Side-chain swaps in a nanobody against an insect Ig-like domain

The target is an Ig-like domain-containing protein from Neoptera: MLDDDAKYECQVSTGAQGQTGIRSHFAKLTVLVPPDPPKIIQGDYLVTTEDREIELECISYGGKPAAEITWIDGLGNVLSDGIENIVEKLSDGRRFTAKSILKLTPRKVHHNTTFTCQAQNTAERTHRSAKLKLEVSNV

The starting nanobody, numbered sequentially along its chain, is: EVQLVESGGGLVQTGDSLRLSCAASGSTIDPLLMAWFRQAPGKQRELVARVYDSGDTRYADFAKVRFTISRDTAKQTVYLQMSSLRPEDTAVYYCAVYLEGDFYWGQGTQVTVSS

Predicted structure:
């Protein structure tokens, strides 16, 4: 029965007649949980053709709060377009899974470069990352 | 612990259909996702399709038209219905589940498509 979340009560009295003092809400001690290292479910290597849309999915399991996921393309750009982010609570009712689905159309400049999924929540000072090398061939 | 048993592979002709099955045992918790991967000779293992515990499905582009993934939660079983098979679909097909932060893998089942 080791629940890291616990409620603590702090009371502050105002002294007003007929008024309960400001009854403090329970101070909630929330234990933060860093996520597991993220995973790109397509693996660490993908061969594709130029101008064919691809989909990459990154999963960050078990964080509390849910991790924020950032995609970085092989040219160092932080991506913002074509991203669907989904957060789901785990069955333990405490931790979360973050999923991020990136749709992009590769170009020749992406050939032999590495896409990075970075995941981080407030339980960690640094992010964790997963990497996928992209090989792009001509049509 | 978690054990995955695949079945349904074999040798077939171009244009045939196959249905792969994978039964998971050893856990009372539904996996976050169940998936099929494949690995052709000399190539990296690649994702074919996955189905989440919500029932949502997603497919790799090459699989969208010809393959269908489904799961039976009561039997903890995932299926891959493959139709219009081609020689390039020849590979070892692996079942995988993502459960409690980890992937668990089956031993794989060989699918060979001859012309």
């Amino acid at each position: 029965m080791l629940d890291d979340d616990a409620k603590y009560e702090c009371q502050v009295s105002t002294g007003a007649q007929g008024q309960t003092g400001i009854r403090s809400h329970f101070a909630k001690l929330t234990v933060l949980v860093p996520p597991d290292p993220p995973k790109i479910i397509q693996g660490d290597y993908l061969v594709t053709t130029e101008d064919r849309e691809i989909e990459l999915e990154c999963i960050s399991y078990g964080g509390k709060p849910a991790a924020e996921i950032t995609w970085i393309d092989g040219l160092g750009n932080v991506l913002s377009d074509g991203i669907e982010n989904i957060v789901e609570k785990l069955s333990d009712g405490r931790r979360f899974t973050a999923k991020s689905i990136l749709k992009l159309t590769p170009r020749k400049v992406h050939h032999n470069t590495t896409f990075t999924c970075q995941a981080q929540n407030t339980a960690e000072r640094t992010h964790r990352s997963a990497k996928l090398k992209l090989e792009v061939s001509n049509v | 612990e978690v054990q995955l048993v695949e079945s349904g592979g074999g040798l077939v002709q171009t244009g045939d259909s196959l249905r792969l099955s994978c039964a998971a045992s050893g856990s009372t918790i539904d996996p976050l996702l169940m998936a099929w991967f494949r690995q052709a000779p000399g190539k990296q293992r690649e994702l074919v399709a996955r189905v989440y515990d919500s029932g949502d499905t997603r497919y790799a582009d090459f699989a969208k038209v010809r393959f269908t993934i489904s799961r039976d939660t009561a039997k903890q079983t995932v299926y891959l219905q493959m139709s219009s098979l081609r020689p390039e679909d020849t590979a070892v097909y692996y079942c995988a589940v993502y459960l409690e932060g980890d992937f668990y893998w089956g031993q794989g089942t060989q699918v060979t498509v001859s012309s």

All structures and binding effects described here are computed rather than measured.

The first mutant is T28→D + Y52→W. Predicted binding is improved, and it becomes the best design so far. In the binder's CDR2, W52 keeps the tyrosine's hydrogen bond to target E57 and its packing against E57 and K99, and also reaches I59. Binder R50 loses a salt bridge to target E55. Position 28, in CDR1, makes no lasting contact in either form, so the larger ring is the likelier source of the gain, although neither swap is tested alone.

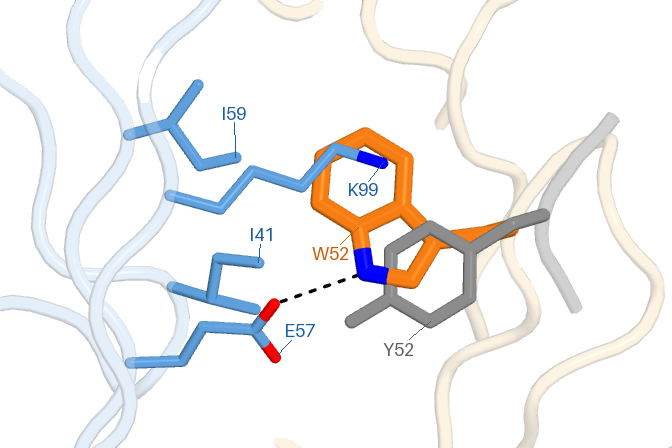
Y52→W among target I41, E57, I59 and K99, with the old side chain gray, the new one orange and target residues blue. Each close-up shows one of several predicted models, with close polar atoms joined by dashes; the text counts only contacts that most of the models share.

W52→F + R58→K scores below the best design so far. F52 still lies against target I59 and K99 but has no donor for the hydrogen bond to E57. Also in CDR2, K58 preserves the arginine's salt bridge to target E55 but not its packing on E55 and I101. Either loss could matter.

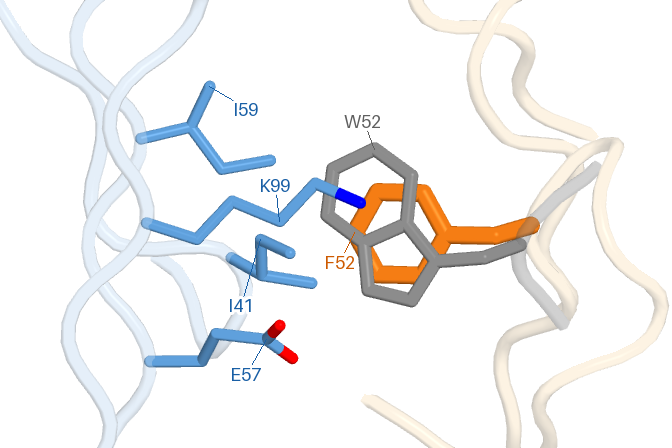
W52→F beside target E57, I59 and K99.

R58→Y alone is expected to reduce affinity sharply. The tyrosine touches target E55 but gives up the salt bridge and the contact with I101, while binder L47 comes away from target I41. A rigid ring may fit poorly where the flexible arginine lay.

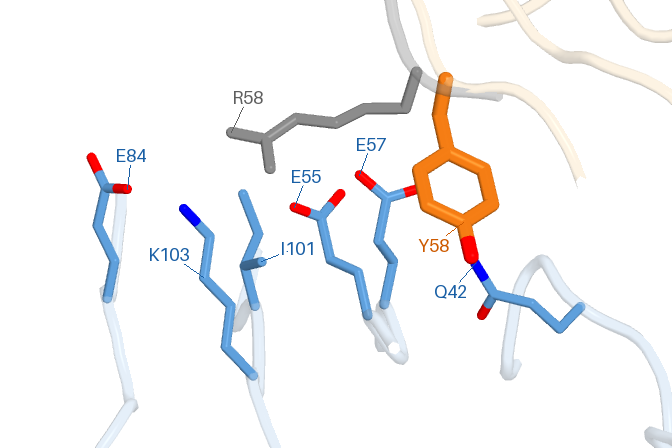
R58→Y near target E55, I101 and K103.

In CDR3, Y98→T is predicted to be severely damaging. The tyrosine rests on target I59 and Y61, and with threonine the complex cannot be modelled reliably. A short, polar side chain probably cannot cover this hydrophobic patch.

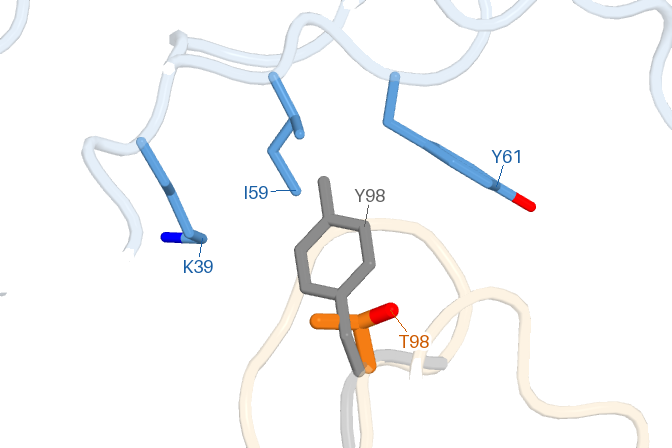
Y98→T with target K39, I59 and Y61.

The mutant W52→L underperforms badly in silico. Leucine retains contact with target K99 but loses I59 and E57, hydrogen bond included. Binder L32 gains a contact with target T97, and F103 loses one with K39. The site appears to need the reach and polar group of a large ring, not just hydrophobicity.

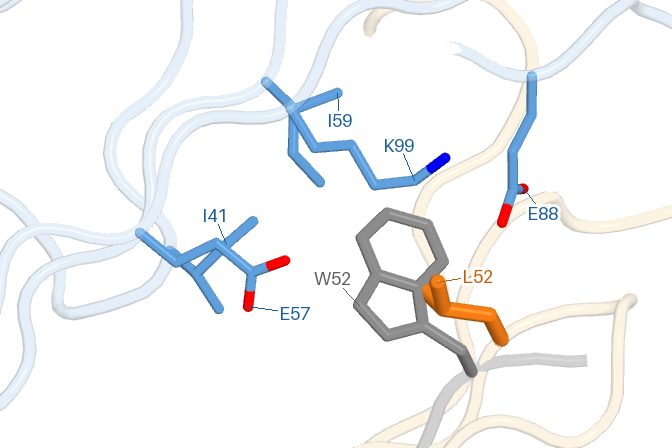
W52→L beside target E57, I59 and K99.

With L33→R + G101→S, predicted binding is greatly reduced. Before the swaps, L33 in CDR1 sits on target I41, and the backbone of G101 in CDR3 hydrogen bonds to target K39. Afterwards there is no dependable binding geometry. A charge against isoleucine and a side chain in place of glycine are both plausible causes.

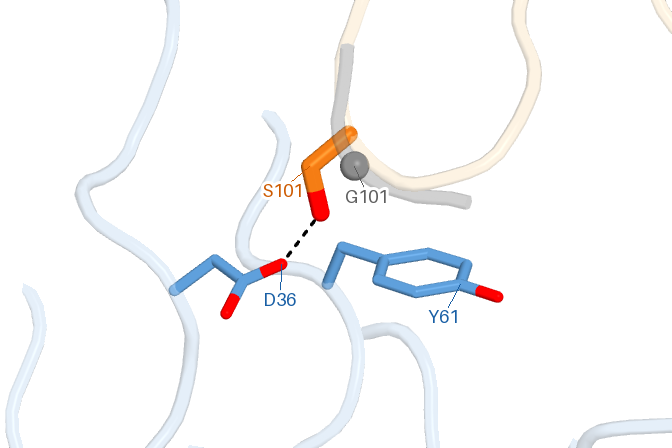
G101→S near target D36 and Y61.

G101→P scores far below the best design so far. The backbone hydrogen bond to target K39 survives, but binder E100 now presses against target D36, bringing like charges together, and framework D61 loses its salt bridge to target R52. Proline may reshape the loop enough to shift the whole nanobody.

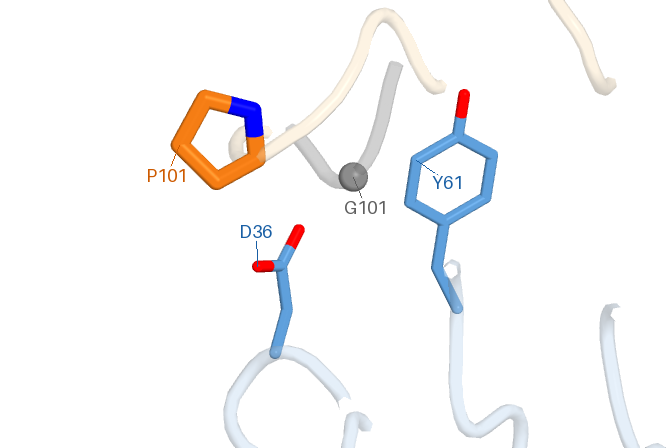
G101→P with target D36 and Y61.

L32→I + R58→F is also predicted to be highly damaging. It replaces the CDR1 leucine that touches target Y61 and the arginine spanning target E55 and I101, and no credible placement emerges. The ring at 58 is suspect given the tyrosine result, but the isoleucine may contribute.

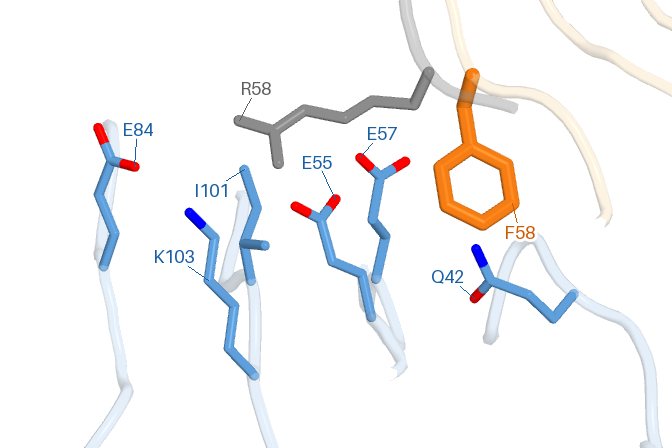
R58→F near target E55, I101 and K103.

Y98→W leaves predicted binding essentially unchanged, and tyrosine is retained. Tryptophan covers target I59 and Y61 as before and extends to K39. This site seems to accept a larger aromatic without rewarding the extra contact.

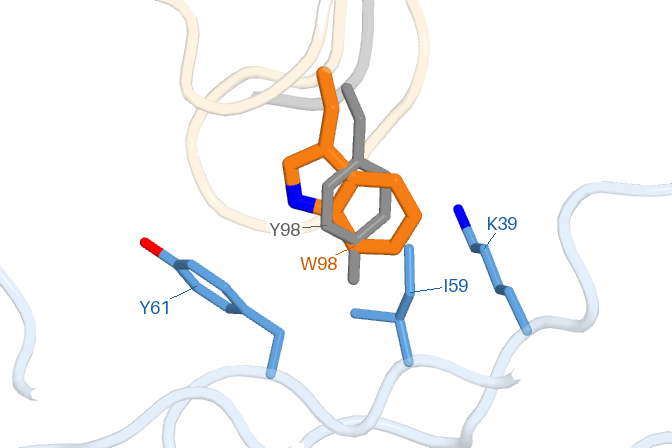
Y98→W against target K39, I59 and Y61.

G101→L is expected to reduce affinity substantially. The leucine meets target D36, but the backbone hydrogen bond to K39 disappears. Binder W52 picks up target T97, and binder D61 again parts from target R52. Together with the proline result, this suggests that the loop depends on glycine's small size or backbone freedom.

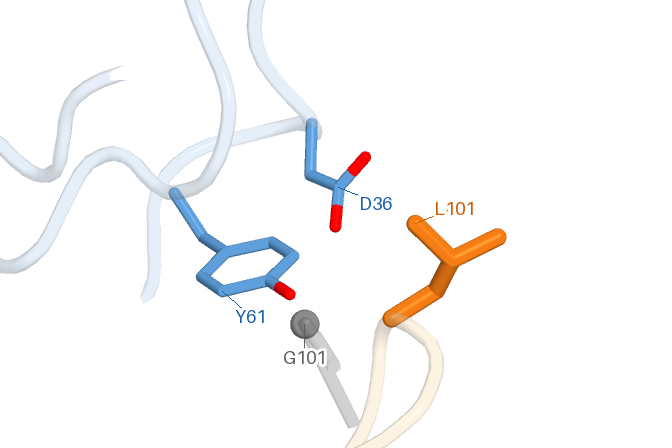
G101→L beside target D36 and Y61.

R58→V underperforms by a wide margin in silico. The prediction yields no trustworthy arrangement from which to read new contacts. Valine is short and branches at its β-carbon, so it may be unable to reach target E55 and I101 as arginine does.

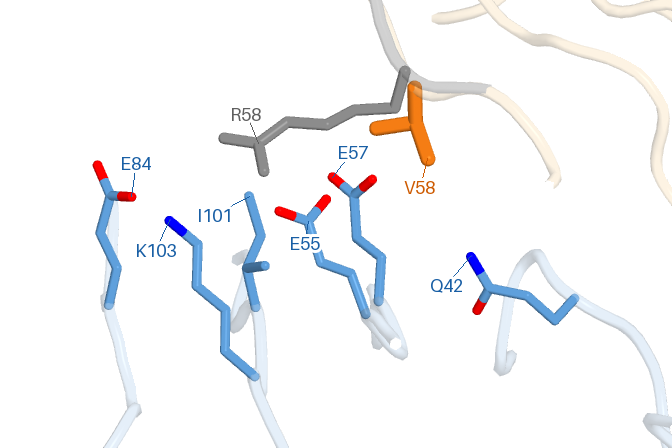
R58→V laid onto the earlier design's pose, near target E55 and I101.

For E100→L + G101→R, predicted binding is much reduced. These CDR3 positions had supplied packing on target Y61 and the backbone hydrogen bond to target K39, and the mutant's placement is uncertain. Losing the glycine could be explanation enough, so little can be concluded about position 100.

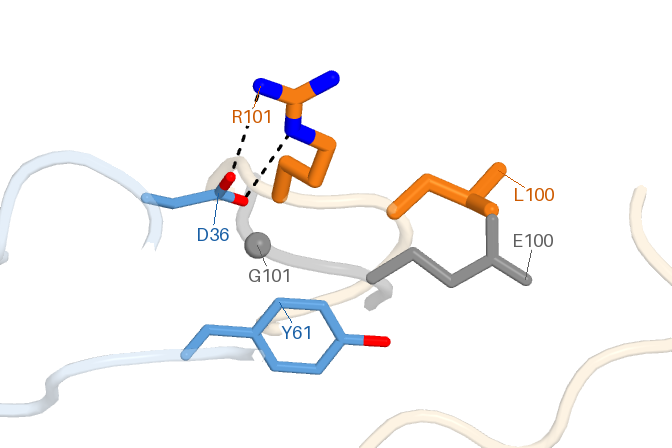
E100→L + G101→R near target D36 and Y61.

L33→R + R58→I scores far below the best design so far. The swaps alter the residues facing target I41 and I101, and the nanobody cannot be positioned with confidence. Isoleucine shares valine's β-branch, but R33 has also appeared in another poor mutant, so their effects cannot be separated.

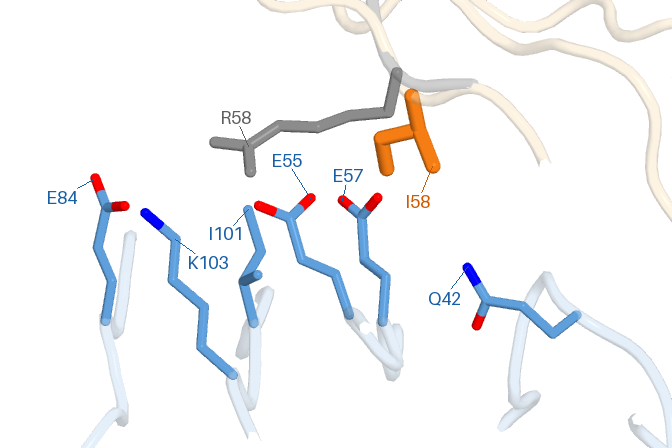
R58→I laid onto the earlier design's pose, near target E55 and I101.

R58→L is predicted to be advantageous and is carried forward in the best design so far. Leucine keeps the packing on target E55 and I101. It gives up the salt bridge to E55, but also removes a positive charge from beside target K103. The salt bridge is thus dispensable in the model, and shape probably matters more: leucine reaches farther than valine, branches later than isoleucine and is smaller than a ring.

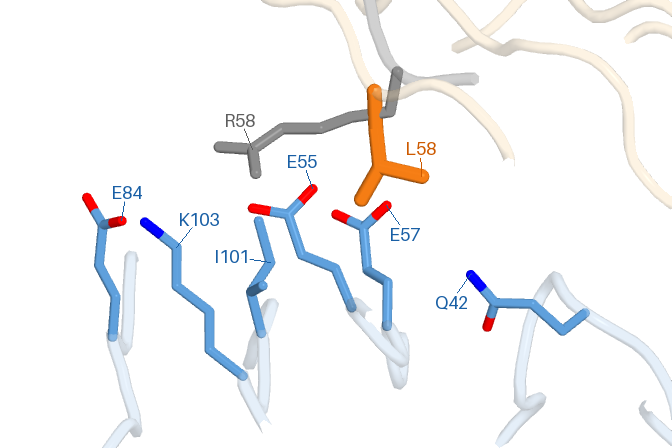
R58→L among target E55, I101 and K103.

R50→F is expected to reduce affinity severely. This CDR2 arginine lies along target I41 and forms a salt bridge with E57, and its replacement leaves no convincing complex. Phenylalanine could supply hydrophobic surface, but it cannot pair with the glutamate and may be too broad for the space.

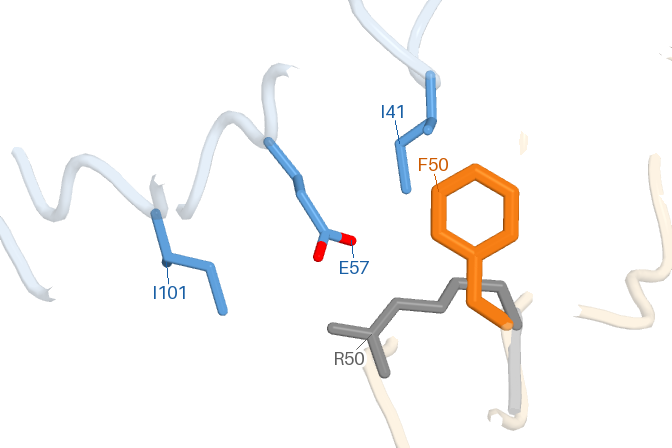
R50→F laid onto the earlier design's pose, with target I41, E57 and I101.

L58→F strongly underperforms in silico. The leucine's fit against target E55 and I101 gives way to an unreliable model. Here phenylalanine is the only swap and both residues are hydrophobic, which supports the inference that a ring is the wrong shape at 58.

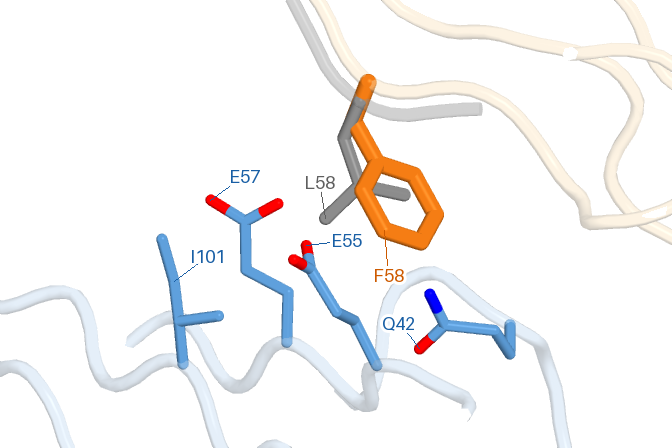
L58→F near target E55 and I101.

The mutant Y98→F outperforms the best design so far in silico and takes its place. Phenylalanine sits on target I59 and Y61 just as tyrosine does, so the contacts alone do not explain the gain. Removing a hydroxyl with no evident partner may make the ring easier to bury.

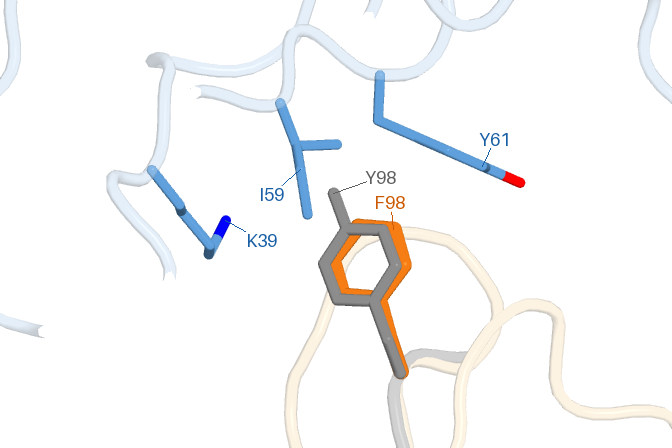
Y98→F against target K39, I59 and Y61.

L32→I + E100→P is predicted to be very damaging. Binder L32 rests on target Y61, which E100 only grazes, and the mutant has no well-defined binding mode. Isoleucine may fit less well, or proline may distort CDR3 next to G101; the pair does not distinguish these possibilities.

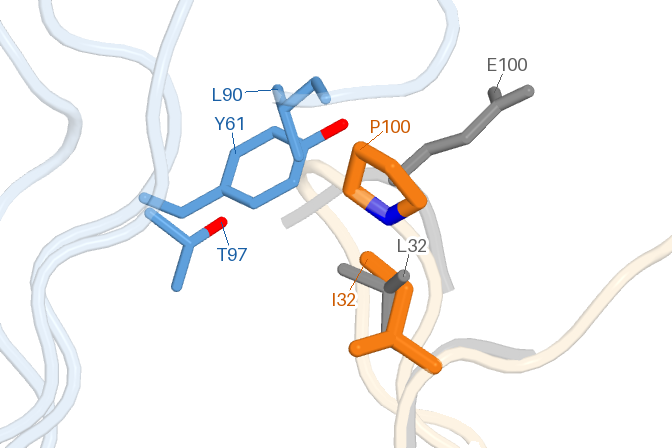
L32→I + E100→P laid onto the earlier design's pose, with target Y61, L90 and T97.

The overall best design carries T28→D + Y52→W + R58→L + Y98→F. It scores far above the starting nanobody in predicted binding, and its interface is modelled with confidence.

Its sequence is: EVQLVESGGGLVQTGDSLRLSCAASGSDIDPLLMAWFRQAPGKQRELVARVWDSGDTLYADFAKVRFTISRDTAKQTVYLQMSSLRPEDTAVYYCAVFLEGDFYWGQGTQVTVSS

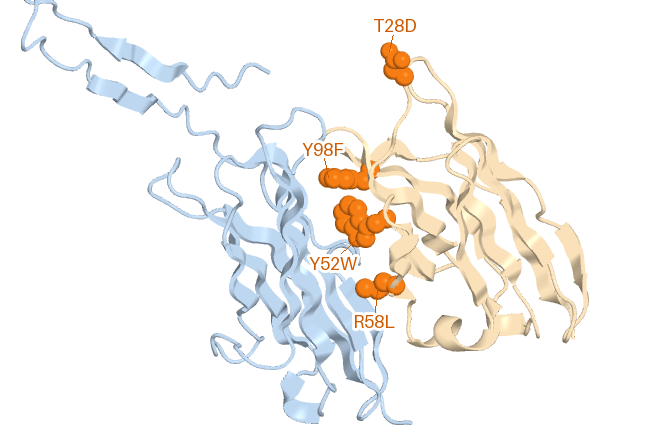
The whole final complex, with the target pale blue, the binder pale orange and side chains that differ from the start as orange spheres.

The predictions favor a binder that covers the target's exposed strand residues I41, I59 and Y61 with hydrophobic side chains while satisfying the nearby E57. Binder L33, L47 and F103 gather on target I41, and L32 meets Y61. Position 98 needs an aromatic ring over I59 and Y61, with phenylalanine preferred and tyrosine or tryptophan tolerated. Target E57 is best served by a salt bridge from binder R50 and a hydrogen bond from W52, whose ring also spans I59 and K99. Leucine is favored at 58, beside target E55, and glycine at 101, where the backbone bonds to target K39. In the framework, Q44 touches target Y45 and D61 pairs with target R52, though neither was varied.

The predictions disfavor rings or β-branched side chains at 58, a small polar residue at 98, leucine at 52, phenylalanine at 50 and every tested replacement of G101. Swaps at 32, 33 and 100 appear only in poorly scoring pairs, so the case against them is less certain.